The target is an MPN domain-containing protein from Lentisphaerota, and the binder is a nanobody, a small single-domain antibody fragment.

Target sequence: MNHQPWEEMMKLYVKEKSDLGYYASEPSSVFQEFKCLADADQESLWILGTNTKNKVKIKEMINLGGLDSCNVYPRIIFKRLIMTDCSAVIMIHNHPSGIPDPSNDDIRLTSIVKDGAKIFDIRLLDHIIVGENSYFSFREKNLI
Starting binder sequence: EVQLVESGGGLVQAGGSLRLSCVASGIILGLHIMAWYRQPPGNERDWVATILDELTFYADSVKGRFTVSRDNAKNTLYLQMNSLEPEDTATYYCWDVQLQIWGQGTLVTVSS

Computed backbone of the complex, before any changes:
Amino acid sequence: MNHQPWEEMMKLYVKEKSDLGYYASEPSSVFQEFKCLADADQESLWILGTNTKNKVKIKEMINLGGLDSCNVYPRIIFKRLIMTDCSAVIMIHNHPSGIPDPSNDDIRLTSIVKDGAKIFDIRLLDHIIVGENSYFSFREKNLI
Amino acid sequence: EVQLVESGGGLVQAGGSLRLSCVASGIILGLHIMAWYRQPPGNERDWVATILDELTFYADSVKGRFTVSRDNAKNTLYLQMNSLEPEDTATYYCWDVQLQIWGQGTLVTVSS
């Protein structure tokens, strides 16, 4: 076994790679799907990769652990989206504190992914931070 | 400190070839998404080519004529430019997508 048991539990809670083919259109709907992450005691970063009609093609965890001390891996994100022929992406991560307000690192990450996505003709549709019964959407706040 | 330093630009006749280099320090270049951009005189900076691991991507205007590559042992990104045309005249920049930093640029002038 080459992974930790709690990583597998988080993937089961969010049903990674299951329930694909639905449409990801509203921040509140995405929040409800990922709401269980608010109960985790570790940060995680997830992506939803979609086609041009916002139909979800992939749902995957990109990173588990502290995002504030380590850059997110844009290379991994873009390689995955390209290999699955996605045209758009939604990023989701959780704050174990329960407070969904973005950090400066979260804002910088969003900027890096937004700018990098232009190179590959991929749209960053939103970045949603999941907290205790609440979320922060970069799109709703006109930050993307 | 991370630095990207381009070289290899110059004056070349139409139909000729040049190879540009971008030497990186402070990073392991092979672990980054690297791109080439160019800025023609009086114009905005345009995307030219990108390398991500073994994958390469090109603007339509340079497909078949330009090749992006890297040498990990030398921590160097390359742009091989063949069949150069006067419209390829520009300052060429390398760009680290993850760090969002530019090199200083190297000027390529293609004469007719």

Residues are numbered sequentially along each chain as shown, not by an antibody numbering scheme. Every structure and every outcome below was computed from predicted complexes; nothing was measured.

The site on the target combined a greasy surface with a charged edge. Phe78, Ile82, Ile112, Ile119 and Phe120 supplied most of the hydrophobic surface, Arg75 and Lys79 supplied positive charge, and Asp115 added a negative charge near Ile112. A short loop containing Cys70, Val72 and Tyr73 led into Pro74.

The starting binder met this surface with all three of its variable loops. In CDR1, Ile33 lay against the target's Arg75 and Phe120, while the backbone of Leu31 hydrogen-bonded to Arg75. In CDR2, Thr50, Leu52 and Phe57 covered hydrophobic residues, and Asp53 and Glu54 formed salt bridges, Asp53 with both Arg75 and Lys79, Glu54 with Lys79 alone. In CDR3, Gln98 rested on Pro74, and Gln100 touched Ile112 and hydrogen-bonded to Asp115. The framework residue Trp47 sat against Ile119. Each round below altered the incumbent, meaning the best design so far.

## Round 1: L31N

Adding L31N to the binder was predicted to make binding tighter, by a plain margin, and the mutant became the incumbent. Leu31, in CDR1, had reached the target's Arg75 only through a backbone hydrogen bond. Asn31 instead laid its side chain against Arg75. A likely reason is that a polar side chain suits the neighborhood of a charged arginine better than a greasy one does.

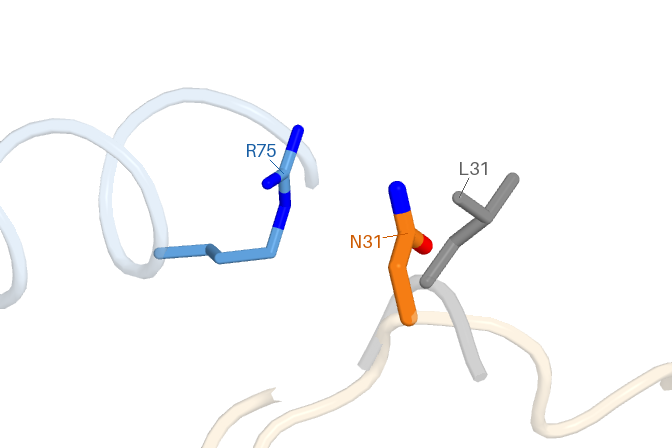
Close-up of L31N beside the target's Arg75, with the old side chain in gray, the new one in orange and the target's residues in blue. These views use one predicted model apiece and draw its polar contacts as dashes; the text goes by what most predictions agree on, which may be fewer bonds.

## Round 2: I33L/F57Y

The modeled complex suggested that I33L/F57Y, versus the incumbent, greatly loosened binding to the target, so the incumbent stayed. Ile33 in CDR1 had touched the target's Arg75 and Phe120, and Phe57 in CDR2 had touched Ile82 and Phe120. With both mutations in place, the model no longer placed either residue reliably. Tyrosine's hydroxyl may have been unwelcome in such a greasy spot, but the pair was tried together, so the blame cannot be assigned.

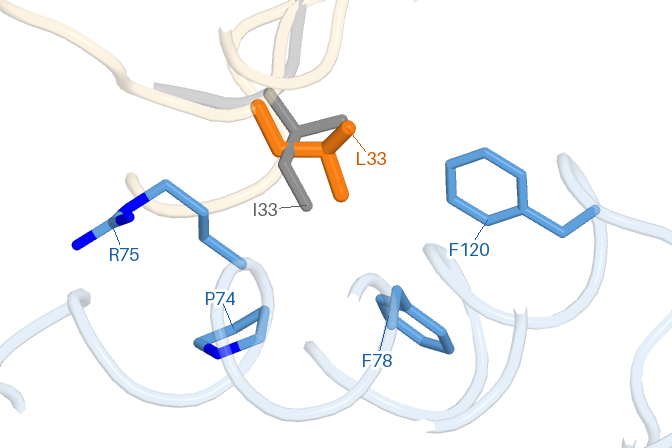
Close-up of I33L with the target's Pro74, Arg75, Phe78 and Phe120.

## Round 3: I33F

Introducing I33F was predicted to lower binding to the target, plainly though not drastically, and the incumbent was kept. Ile33 had rested on the target's Arg75 and Phe120. Phe33 kept Phe120, gave up Arg75, and reached Phe78, Gly116 and Ile119 as well. Elsewhere, the binder's Leu52 gained contact with Arg75 and its Trp95 with Asp115. More contacts therefore did not mean a better prediction; perhaps the bulkier ring fitted less comfortably than isoleucine.

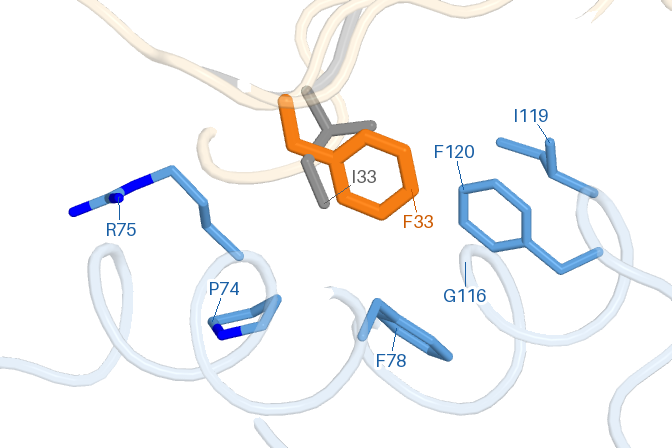
Close-up of I33F with the target's Pro74, Arg75, Phe78, Gly116, Ile119 and Phe120.

## Round 4: L52Y/Q98D

Entry for the L52Y/Q98D variant: by prediction, a severely impaired binder, and the incumbent stood. Leu52, in CDR2, had covered the target's Phe78, Lys79 and Phe120. Gln98, in CDR3, had rested on Pro74 while its side chain hydrogen-bonded to the backbone of Asn71. The variant gave no trustworthy placement for either new residue. Tyrosine is larger and more polar than leucine, which may have disturbed the hydrophobic contact, but Q98D could equally have contributed.

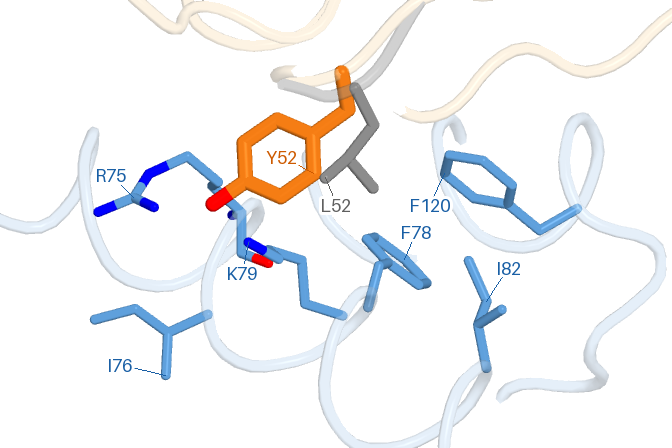
Close-up of L52Y, laid onto the earlier design's pose, with the target's Arg75, Ile76, Phe78, Lys79, Ile82 and Phe120.

## Round 5: T50I

Now, when it came to T50I, predicted binding to the target got much worse, and the incumbent remained. Thr50, in CDR2, had sat against the target's Ile119 and Phe120. Isoleucine is greasier than threonine, so it might have been expected to suit these two neighbors. Instead the model lost confidence in how the residue met the target. The contacts do not explain why.

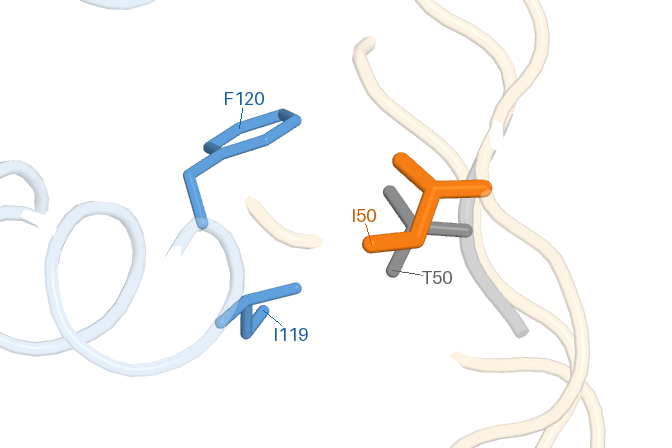
Close-up of T50I with the target's Ile119 and Phe120.

## Round 6: D53N

When D53N was introduced into the incumbent, predicted binding to the target declined sharply, and the mutation was dropped. Asp53, in CDR2, had formed salt bridges with the target's Arg75 and Lys79 and lain against both. Asparagine is close to aspartate in size but carries no charge, so it could not form those salt bridges, and the prediction no longer fixed its position. Losing the negative charge opposite two positive residues is the probable cause.

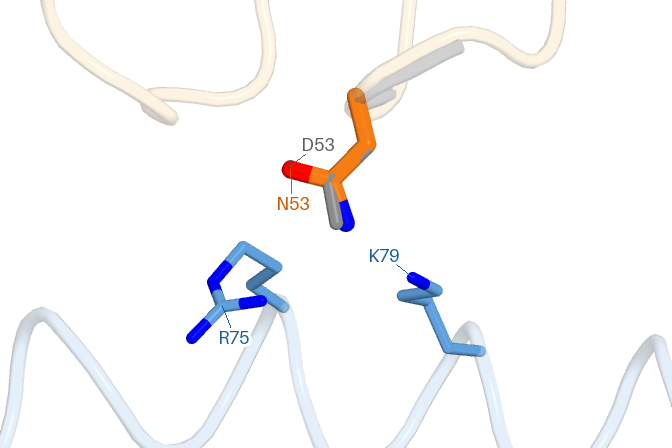
Close-up of D53N, laid onto the earlier design's pose, with the target's Arg75 and Lys79.

## Round 7: Q100I

Adding Q100I to the binder was predicted to make binding far weaker, and the incumbent did not change. Gln100, in CDR3, had touched the target's Ile112 and hydrogen-bonded to Ser111 and Asp115. Isoleucine could still offer a greasy surface to Ile112, but its side chain cannot hydrogen-bond. That loss probably mattered, although the model gave no dependable view of the new contacts.

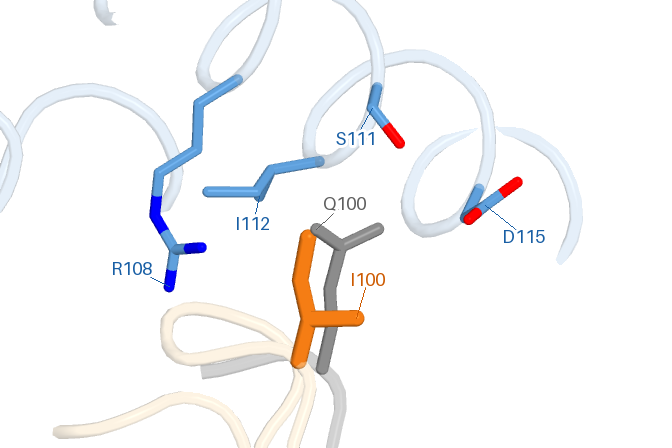
Close-up of Q100I with the target's Arg108, Ser111, Ile112 and Asp115.

## Round 8: L52N/L55K

The modeled complex suggested that L52N/L55K, versus the incumbent, loosened binding to the target by a wide margin, and the incumbent held. Leu52 had been covering the target's Phe78, Lys79 and Phe120, whereas Leu55, also in CDR2, had made no lasting contact. Neither replacement settled into a reliable position. Asparagine is a poor match for two phenylalanines, which may account for much of the loss, but the share due to L55K is unknown.

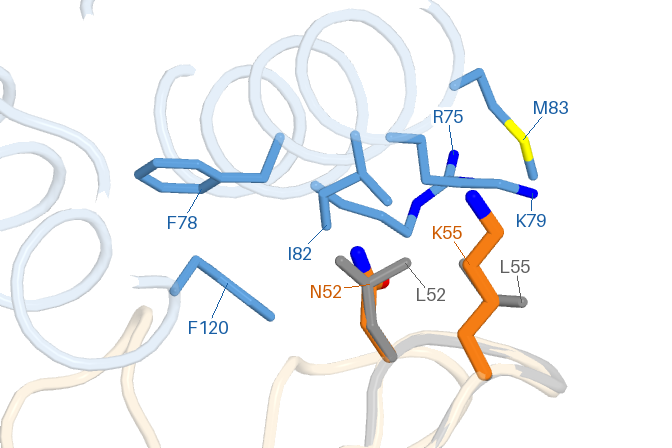
Close-up of L52N/L55K, laid onto the earlier design's pose, with the target's Arg75, Phe78, Lys79, Ile82, Met83 and Phe120.

## Round 9: L52M

Introducing L52M was predicted to lower binding to the target severely, leaving the incumbent in place. This was a gentler change at the same CDR2 position, since methionine is also hydrophobic and similar in size to leucine. Even so, the contacts Leu52 had made with the target's Phe78, Lys79 and Phe120 were not replaced by any the model could place with confidence. Being hydrophobic was evidently not enough here; the shape of the side chain may matter too.

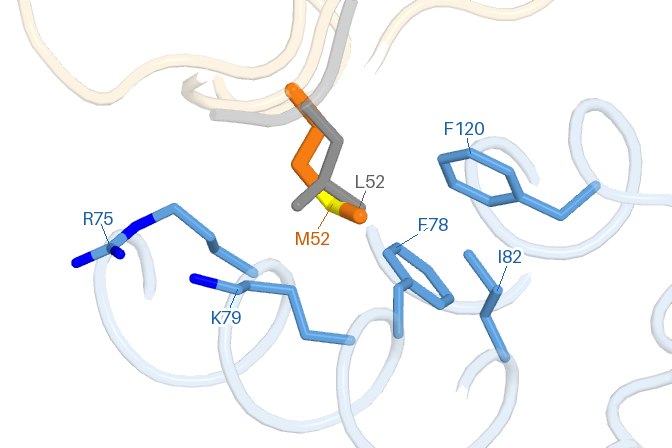
Close-up of L52M with the target's Arg75, Phe78, Lys79, Ile82 and Phe120.

## Round 10: L52V

Entry for the L52V variant: by prediction, a badly impaired binder, and the incumbent carried on. Valine is hydrophobic like leucine but shorter. Leu52 had covered the target's Phe78, Lys79 and Phe120, and no firm arrangement emerged for Val52. The smaller side chain probably filled the space less well.

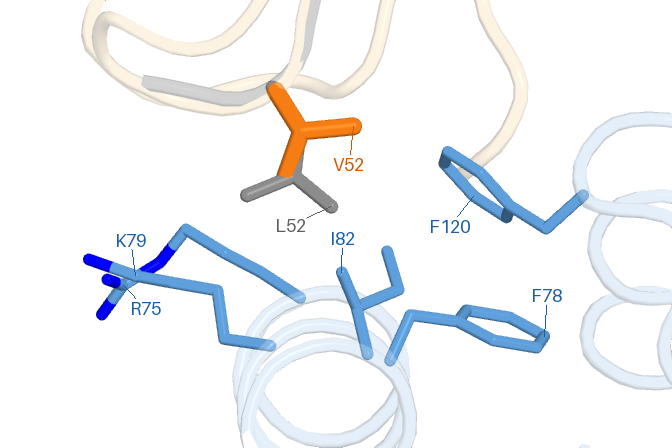
Close-up of L52V, laid onto the earlier design's pose, with the target's Arg75, Phe78, Lys79, Ile82 and Phe120.

## Round 11: G30S/V97L

Now, when it came to G30S/V97L, predicted binding to the target got far better, and the double mutant became the incumbent. Val97, in CDR3, had only grazed the target's Ile112, Gly116 and Ile119. Leu97 sat firmly against Ile112, Asp115 and Gly116, and the binder's Trp95 gained contacts with Asp115 and Ile119. Residue 30, in CDR1, had no lasting contact before or after. The larger hydrophobic side chain at 97 is the likelier source of the gain, though the two mutations were never separated.

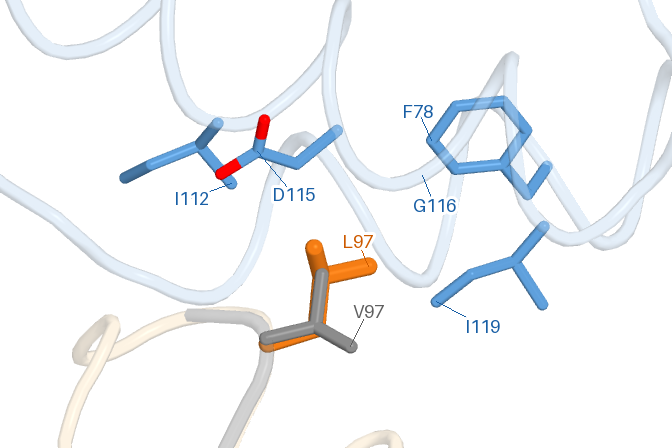
Close-up of V97L with the target's Phe78, Ile112, Asp115, Gly116 and Ile119.

## Round 12: D53E

When D53E was introduced into the incumbent, predicted binding to the target held steady, and the incumbent was retained. Asp53 had formed salt bridges with the target's Arg75 and Lys79 while lying against Lys79. Glu53 kept both salt bridges and lay against Arg75 instead. Glutamate is longer but has the same negative charge, which probably explains why so little changed.

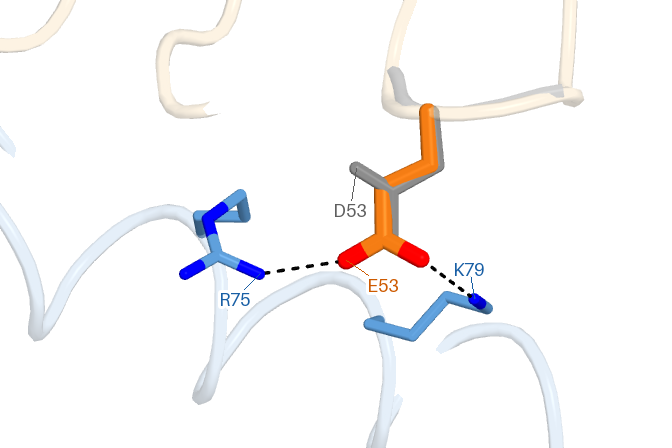
Close-up of D53E with the target's Arg75 and Lys79.

## Round 13: L29I/D53E/L97V/Q100N

Adding L29I/D53E/L97V/Q100N to the binder was predicted to make binding far weaker, so the incumbent stayed. Leu29, in CDR1, had no lasting contact with the target. Asp53 held its salt bridges with Arg75 and Lys79, Leu97 rested on Ile112, Asp115 and Gly116, and Gln100 touched Ile112 and hydrogen-bonded to Ser111 and Asp115. None of the four new residues was placed convincingly. D53E had been neutral alone, so the loss more likely came from the others, perhaps from the smaller side chains at 97 and 100, but no single culprit was isolated.

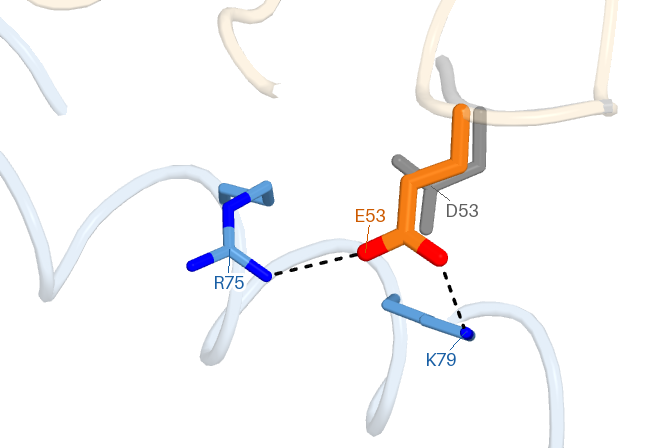
Close-up of D53E, one of this round's four mutations, with the target's Arg75 and Lys79.

## Round 14: L29I/H32Y/L55I/F57V

The modeled complex suggested that L29I/H32Y/L55I/F57V, versus the incumbent, tightened binding to the target by a plain margin, and the quadruple mutant became the incumbent. In CDR2, Leu55 had merely brushed the target's Ile82, while Ile55 rested against it. Phe57 had touched Ile82 and Phe120; Val57 kept only Phe120. In CDR1, residue 29 still made no lasting contact, and residue 32 still only skimmed Arg75. The binder's Ile33 gained Pro74, but Trp95 lost Asp115, and Gln98 lost its contact and hydrogen bond with Asn71. With gains and losses mixed, the contacts do not show which mutation helped.

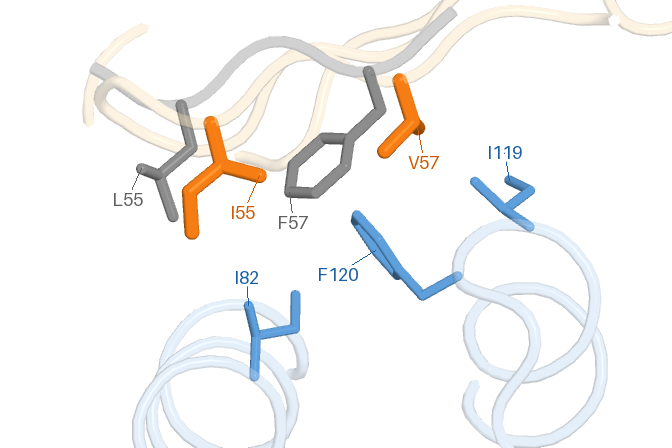
Close-up of L55I and F57V with the target's Ile82, Ile119 and Phe120.

## Round 15: Q98L

Introducing Q98L was predicted to lower binding to the target drastically, and the incumbent was kept. Gln98, in CDR3, had rested on the target's Pro74. Leu98 touched both Asn71 and Pro74, and its backbone hydrogen-bonded to Arg108. Elsewhere, the binder's Glu54 gained a salt bridge with Lys79, and Gln100 a hydrogen bond to Ser111. On contacts alone this looked like an improvement, so they do not explain the decline.

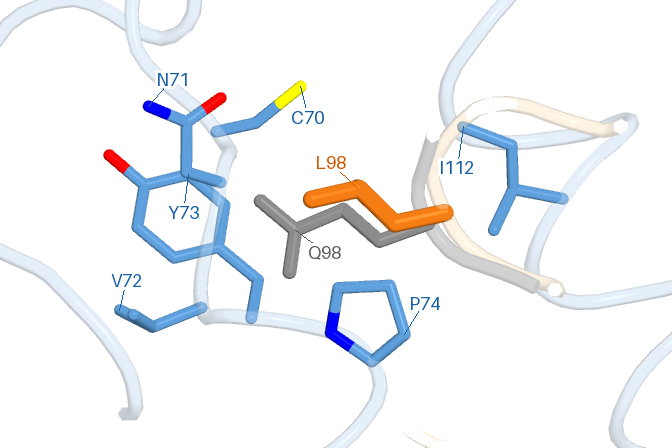
Close-up of Q98L with the target's Cys70, Asn71, Val72, Tyr73, Pro74 and Ile112.

## What this target wants from a binder

The overall best was the quadruple mutant from round 14, which also carried L31N, G30S and V97L. It was predicted to bind far better than the starting design.

Final binder sequence: EVQLVESGGGLVQAGGSLRLSCVASGIIISNYIMAWYRQPPGNERDWVATILDEITVYADSVKGRFTVSRDNAKNTLYLQMNSLEPEDTATYYCWDLQLQIWGQGTLVTVSS

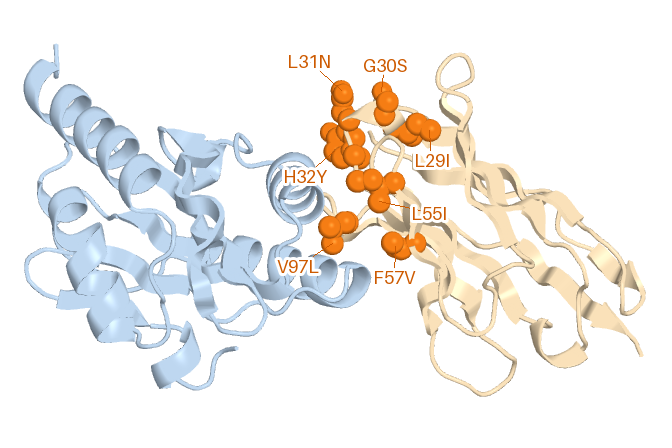
The whole final complex, with the target in pale blue, the binder in pale orange and the side chains that differ from the start as orange spheres.

The predictions favor a binder that covers the target's hydrophobic patch closely while keeping a negative charge opposite Arg75 and Lys79. Position 52 was the least forgiving. Leucine served there, methionine and valine each failed alone, and tyrosine and asparagine failed in pairs. At 53 the need was for an acid: aspartate and glutamate were about equal, while uncharged asparagine failed.

Position 33 favored isoleucine. Phenylalanine was worse despite touching more of the target, and leucine failed alongside F57Y. Position 50 favored threonine over isoleucine. In CDR3, glutamine was the best choice tried at both 98 and 100, with leucine failing at 98 and isoleucine at 100. Aspartate at 98 and asparagine at 100 also failed, but only in company with other mutations.

Asparagine at 31, beside Arg75, was a clear if moderate gain. Leucine at 97 probably helped by filling space near Ile112 and Gly116, though it arrived with G30S. Isoleucine at 55 and valine at 57 belonged to a successful group, so their separate worth is unknown.

The things to avoid are removing the charge at 53, replacing Leu52 even with a similar residue, and assuming that a greasier side chain or a longer list of contacts means tighter binding. T50I, I33F and Q98L all argued against that assumption, at least in these predictions.